The target is the archaeal large ribosomal subunit protein eL20.

Target sequence: MKAFEVSGQFIESHRKWQPFALEVAAADESAAKEKTLALMGSRHKVKRKNIQIVVVKSLRVEEVTDHAVRHMLEAKK

Starting nanobody, numbered sequentially along the chain: QVQLQESGGGLVQAGGSLRLSCAASGSISSFHWMGWYRQAPGKEREFVAAIARHGSTLYADSVKGRFTISRDNAKNTVYLQMNSLKPEDTAVYYCAVSYGPLAYHLYWGQGTQVTVSS

Predicted complex (target, then binder):
């Protein structure tokens, strides 16, 4: 499990693209993108067609500020 | 309650450069991202650029390649370097911050006027 910051732009209803940046735990960059799309849809009600991922940045565990992500990285599987 | 203070606006000839600054009253690492929006007279406020907590940068297509966003954590300050300015860039530029990952509720500065003469 690795940590990533996934950032890009999304369309808010009737508006131009707005920025977003999420921390996610995933196995690799591809999985981080998919998890971000899923989280944007389930938590924030933003459909995939309205999301453009621009940057995926790998994070060291000590850089992670999201408590749920940090917990997932520290949990043993 | 974060307070944001913009500076660096002014009048510049087309093709010129300006550097905007936004100083925050708290640690800028506490925001998911900081950025810049602009509003020309009679138009809606539009996104210009953002820098995420961990350094990733985002730009509107209209400014990509001409504008650069950066930050200085020691000074709690975010910068917008604007090069190759065009009259279309004339607007009030607002610093904005988001405590959350998405831009649903932004905190705004007062704005600084940028005027680009042809």

All structures and binding outcomes here are computational predictions, and none was measured.

Round 1 mutated the nanobody's arginine 53 to tyrosine in CDR2 and proline 101 to isoleucine in CDR3. The pair was predicted to destabilize the complex. Tyr53 still touched the target's Thr65 but lacked arginine's hydrogen bond to it and salt bridge to Glu23. Ile101 stayed against target Leu22 but lost the backbone hydrogen bond to Ala21. Either mutation could have been responsible, and the starting design remained the current lead.

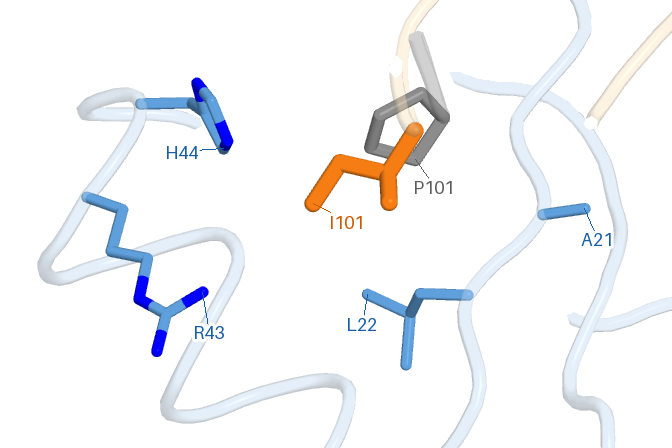
Proline 101 to isoleucine near target Ala21, Leu22, Arg43 and His44, with the old side chain gray, the new one orange and target residues blue. Throughout, dashed lines are the polar contacts of just the one model drawn; the text goes by what most predictions agree on, which may be fewer bonds.

Round 2 changed alanine 103 to proline in CDR3, which was predicted to stabilize the complex. Alanine had rested against the target's Pro19, whereas proline met Phe10 and Gln18, although the nanobody's Tyr104 lost contact with Phe10. The compact ring probably suited this surface and may also have stiffened the loop. This design became the current lead.

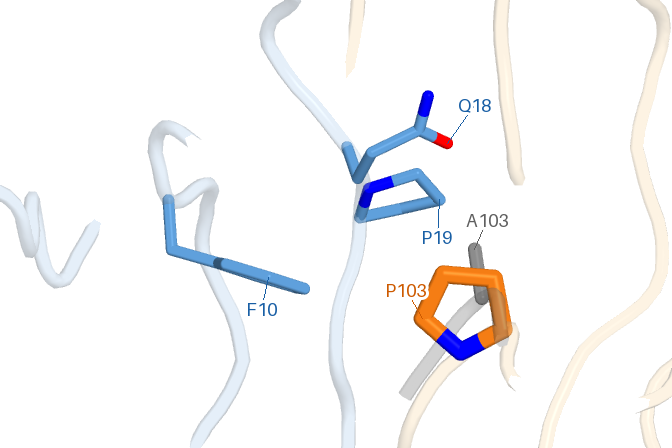
Alanine 103 to proline, with target Phe10, Gln18 and Pro19.

Round 3 mutated proline 103 to methionine, and the prediction was a strongly destabilized complex. Methionine exchanged target Phe10 and Gln18 for Pro19, and the nanobody's Leu58 lost touch with target Ser7. A long, flexible chain seemed a poor substitute for the ring, so proline stayed.

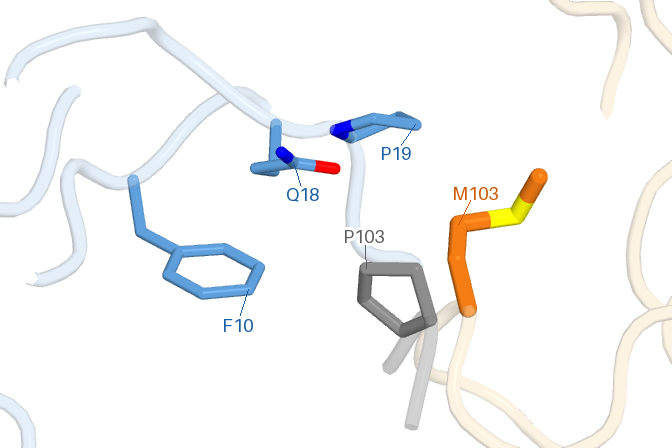
Proline 103 to methionine, with target Phe10, Gln18 and Pro19.

In round 4, arginine 53 to leucine left predicted stability essentially unchanged. Leucine kept the contact with target Thr65 without the hydrogen bond. Arginine's salt bridge was already absent from the current lead, which may explain why its charge was dispensable. The mutation was not adopted.

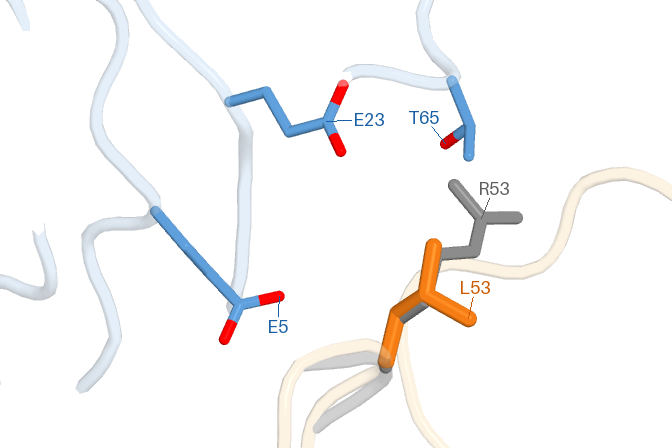
Arginine 53 to leucine, with target Glu5, Glu23 and Thr65.

Round 5 combined leucine 58 to threonine in CDR2 with leucine 102 to alanine in CDR3. Together they were predicted to destabilize the complex and were dropped. Leu58 had covered the target's Ser7, Gly8, Pro19 and Val54, while threonine reached only Gly8 and Gln9. Ala102 retained target Phe10 and His44 but lost Phe20 and Met40. Both smaller side chains probably buried less nonpolar surface, though their effects could not be separated.

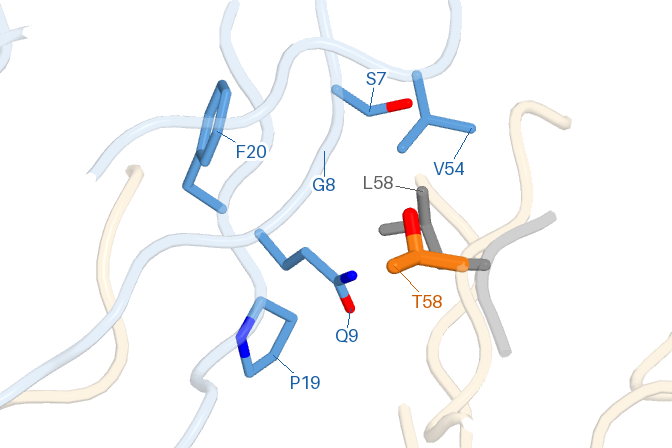
Leucine 58 to threonine, with target Ser7, Gly8, Gln9, Pro19, Phe20 and Val54.

Round 6 changed glycine 55 to arginine and serine 56 to glutamine, both in CDR2. The predicted effect was destabilizing, and neither was kept. Glycine had grazed target Glu5 and Lys57, and arginine found no lasting partner. Gln56 lay against target Val55 and Lys57 but lacked serine's hydrogen bond to Glu5, and the backbone of the nanobody's His54 also let go of Glu5. Larger residues may have disturbed this turn.

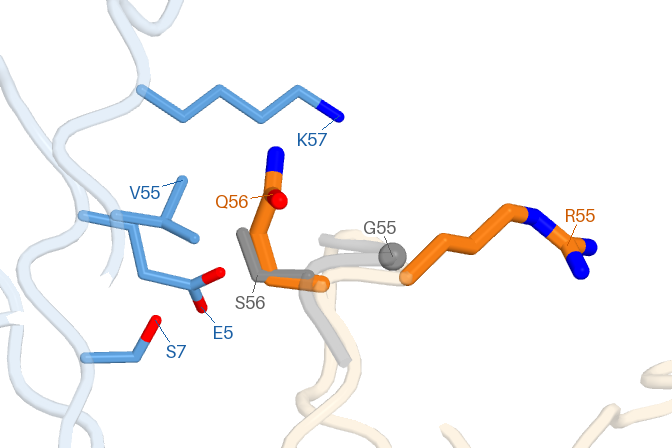
Serine 56 to glutamine and glycine 55 to arginine, with target Glu5, Ser7, Val55 and Lys57.

Round 7 mutated leucine 58 to lysine alone. It was predicted to destabilize the complex severely and was discarded. No reliable binding arrangement emerged, so the new contacts were unknown. Leucine's patch around target Pro19 and Val54 was uncharged, and burying a lysine there would plausibly be costly.

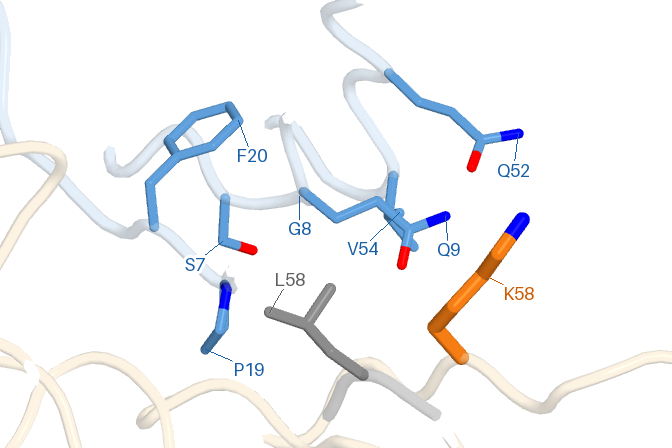
Leucine 58 to lysine, with target Ser7, Gly8, Gln9, Pro19, Phe20, Gln52 and Val54.

Round 8 paired serine 56 to isoleucine with proline 103 to lysine. Severe destabilization was predicted, and the current lead stood. The nanobody could not be placed with confidence. Isoleucine has no hydroxyl to offer target Glu5, and lysine put a long, charged chain where proline had met Phe10, so either might have been at fault.

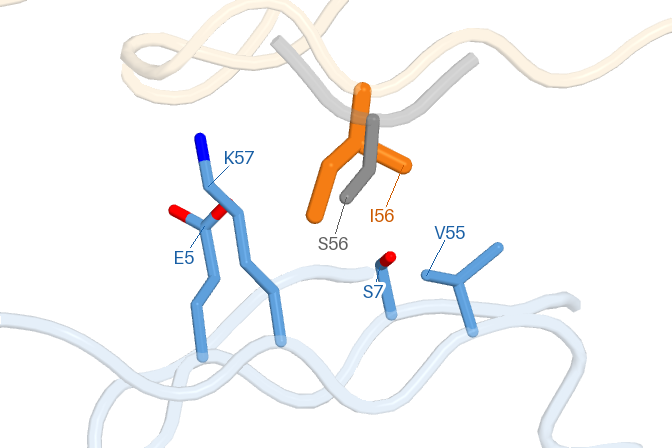
Serine 56 to isoleucine, with target Glu5, Ser7, Val55 and Lys57.

In round 9, leucine 102 to phenylalanine was predicted to leave the complex about as stable as before. The ring kept leucine's contacts with target Phe10, Phe20, Met40 and His44 and added Leu39. This hydrophobic pocket apparently had room for more bulk without rewarding it, and leucine was retained.

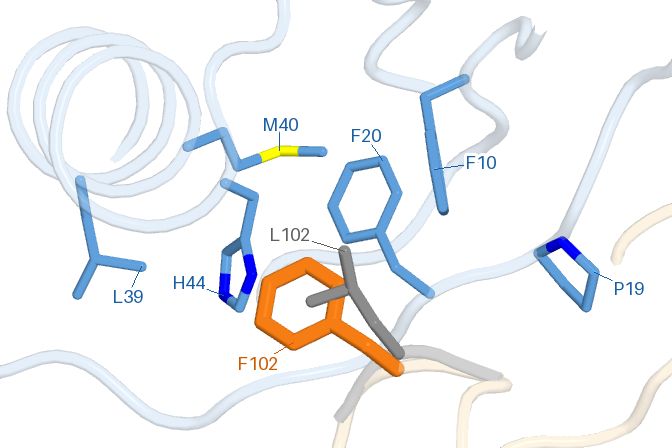
Leucine 102 to phenylalanine, with target Phe10, Pro19, Phe20, Leu39, Met40 and His44.

Round 10 mutated alanine 50 to methionine in CDR2 and proline 101 to arginine. The combination was predicted to destabilize the complex and was set aside. Met50 still touched target Pro19, but the nanobody shifted. Arg101 formed a salt bridge with target Asp66 in place of proline's contacts with Ala21 and Leu22. Meanwhile, the nanobody's Leu58 left target Ser7 and Pro19, and its Leu102 left Phe10. The new ion pair apparently could not offset these losses.

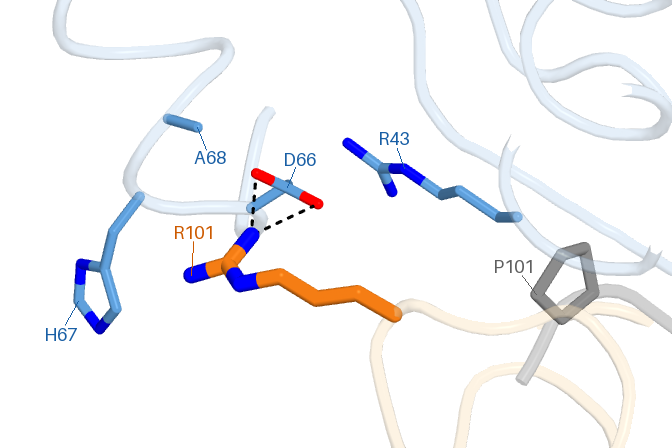
Proline 101 to arginine, with the old binder laid onto the new pose, near target Arg43, Asp66, His67 and Ala68.

Round 11 changed leucine 102 to tyrosine and proline 103 to methionine. The complex was predicted to be strongly destabilized, so both were dropped. There was no trustworthy arrangement from which to read contacts. Methionine had been very costly alone, which left tyrosine's own effect unknown.

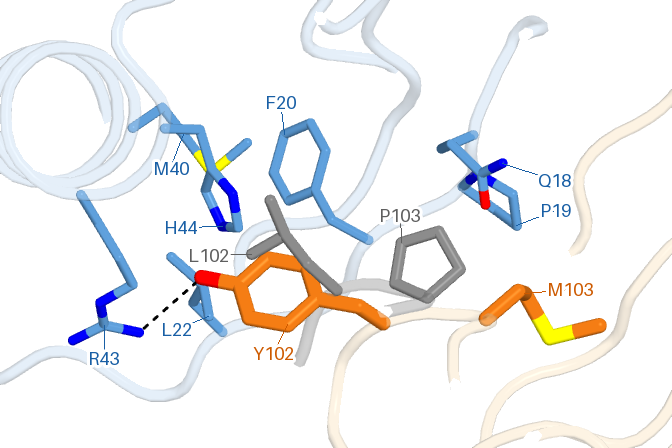
Leucine 102 to tyrosine and proline 103 to methionine, with target Gln18, Pro19, Phe20, Leu22, Met40, Arg43 and His44.

Round 12 brought leucine 58 to aspartate together with leucine 102 to arginine. These were predicted to destabilize the complex greatly and were not carried forward. The nanobody's placement was uncertain, but a likely cause was the introduction of charges where the leucines had covered target Val54, Phe20 and Met40.

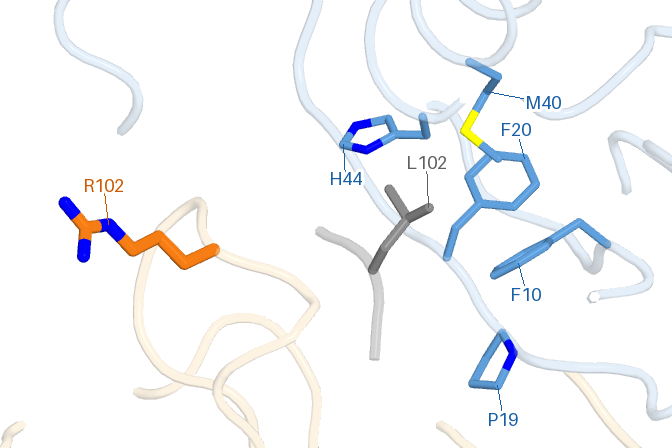
Leucine 102 to arginine, with the variant laid onto the earlier design's pose, near target Phe10, Pro19, Phe20, Met40 and His44.

Round 13 mutated alanine 52 to threonine in CDR2, and the prediction was a stabilized complex. Alanine had only brushed target Glu5 and Ala21. Threonine fitted against both and hydrogen-bonded to Glu5, a good use of a small side chain bearing both a methyl and a hydroxyl. This seemingly outweighed the loss of the nanobody's Ala50 contact with target Pro19, its Arg53 hydrogen bond to Thr65 and its His54 backbone bond to Glu5. Thr52 joined Pro103 in the current lead.

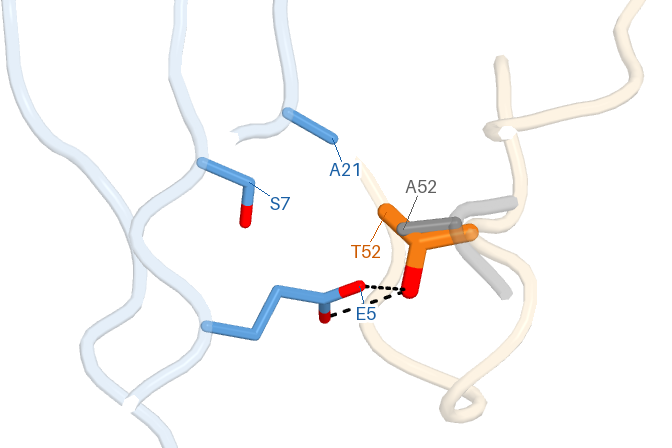
Alanine 52 to threonine, with target Glu5, Ser7 and Ala21.

Round 14 changed threonine 52 to aspartate and leucine 58 to isoleucine. Strong destabilization was predicted, and neither was adopted. No dependable arrangement was found. Aspartate would face the like charge of target Glu5, while isoleucine's different branching might fit poorly against Ser7, Gly8 and Val54.

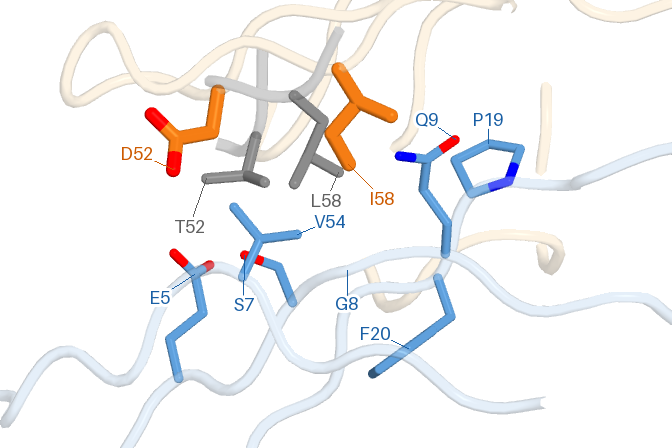
Leucine 58 to isoleucine and threonine 52 to aspartate, with target Glu5, Ser7, Gly8, Gln9, Pro19, Phe20 and Val54.

In round 15, tyrosine 59 to leucine in CDR2 made no appreciable difference to predicted stability. Both residues hydrogen-bonded to target Gln9 through their backbone, which probably made the side chain unimportant. Tyrosine stayed.

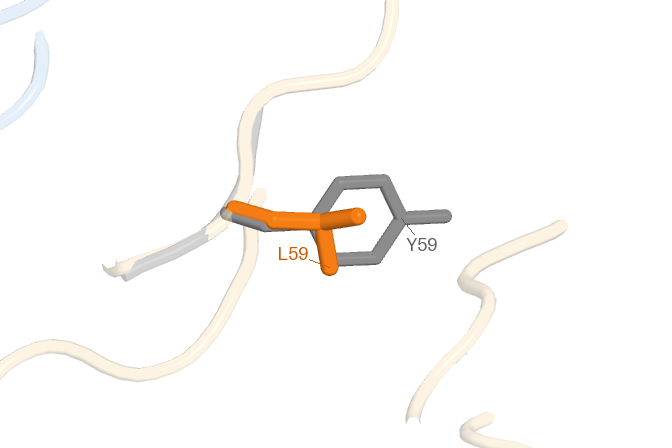
Tyrosine 59 to leucine, with no target residue close enough to be drawn.

Round 16 combined tryptophan 33 to leucine in CDR1 with arginine 53 to leucine. The pair was predicted to stabilize the complex, and both entered the current lead. Leu33 kept target Pro19 and added Phe20, while Leu53 stayed against Thr65. Elsewhere, the nanobody's Phe47 reached target Gln9, its Ala50 regained Pro19, and its Tyr104 hydrogen-bonded to His44. A smaller residue at 33 may have allowed closer seating. Leu53 had been neutral in an earlier lead, but Leu33 was never tried alone, so the credit belonged to the pair.

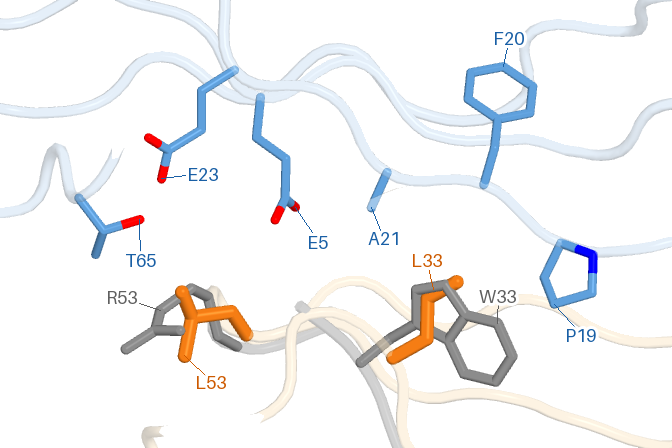
Tryptophan 33 to leucine and arginine 53 to leucine, with target Glu5, Pro19, Phe20, Ala21, Glu23 and Thr65.

Round 17 tried proline 103 to methionine in this new background, where it was predicted to destabilize the complex sharply. Proline had touched target Phe10, Gln18 and Pro19, but methionine kept only Pro19. The nanobody's Tyr104 also lost target His44, and its Phe47 lost Gln9, suggesting that the misfit spread beyond position 103. Proline was retained.

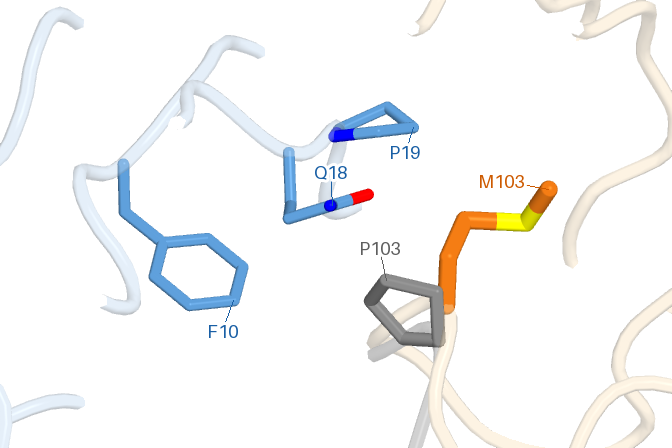
Proline 103 to methionine, with target Phe10, Gln18 and Pro19.

The best design overall came from round 16, carrying Leu33, Thr52, Leu53 and Pro103. Its interface was modelled with confidence, and it was predicted to form a far more stable complex than the starting nanobody.

Final sequence: QVQLQESGGGLVQAGGSLRLSCAASGSISSFHLMGWYRQAPGKEREFVAAITLHGSTLYADSVKGRFTISRDNAKNTVYLQMNSLKPEDTAVYYCAVSYGPLPYHLYWGQGTQVTVSS

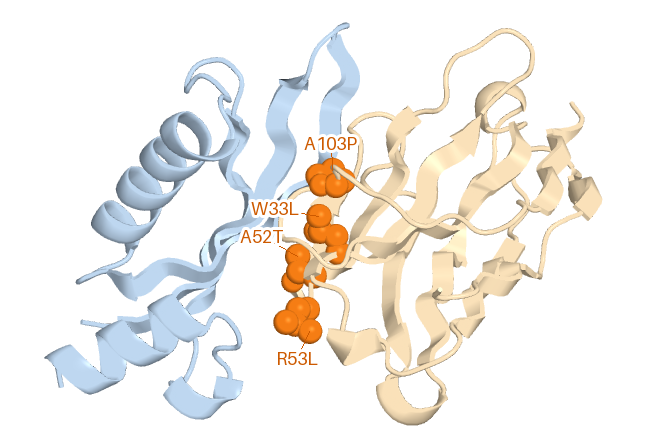
The whole final complex, with the target pale blue, the binder pale orange and side chains that differ from the start as orange spheres.

For this target, the predictions favored close-fitting, largely nonpolar side chains over its exposed strands. In the nanobody, that meant leucine at 58 against target Pro19 and Val54, leucine or phenylalanine at 102 against Phe10, Phe20 and Met40, and proline at 103 beside Phe10 and Gln18. Leucine at 33, introduced with leucine at 53, also covered target Pro19 and Phe20.

Around that core, the favored design presented small hydroxyl-bearing residues, Thr52 and Ser56, to target Glu5, and kept Pro101's backbone bond to Ala21. Its His54 hydrogen-bonded to target Glu23 and its Tyr104 to His44, while framework Tyr37 and Glu44 paired with target Gln18 and Lys16, although none of these was mutated. Positions 53 and 59 tolerated leucine.

The clearest things the predictions disfavored were lysine at 58 and methionine at 103. On the weaker evidence of paired mutations, they also argued against shrinking or charging the leucines at 58 and 102, placing an acid at 52, enlarging residues 55 and 56, or replacing Pro101.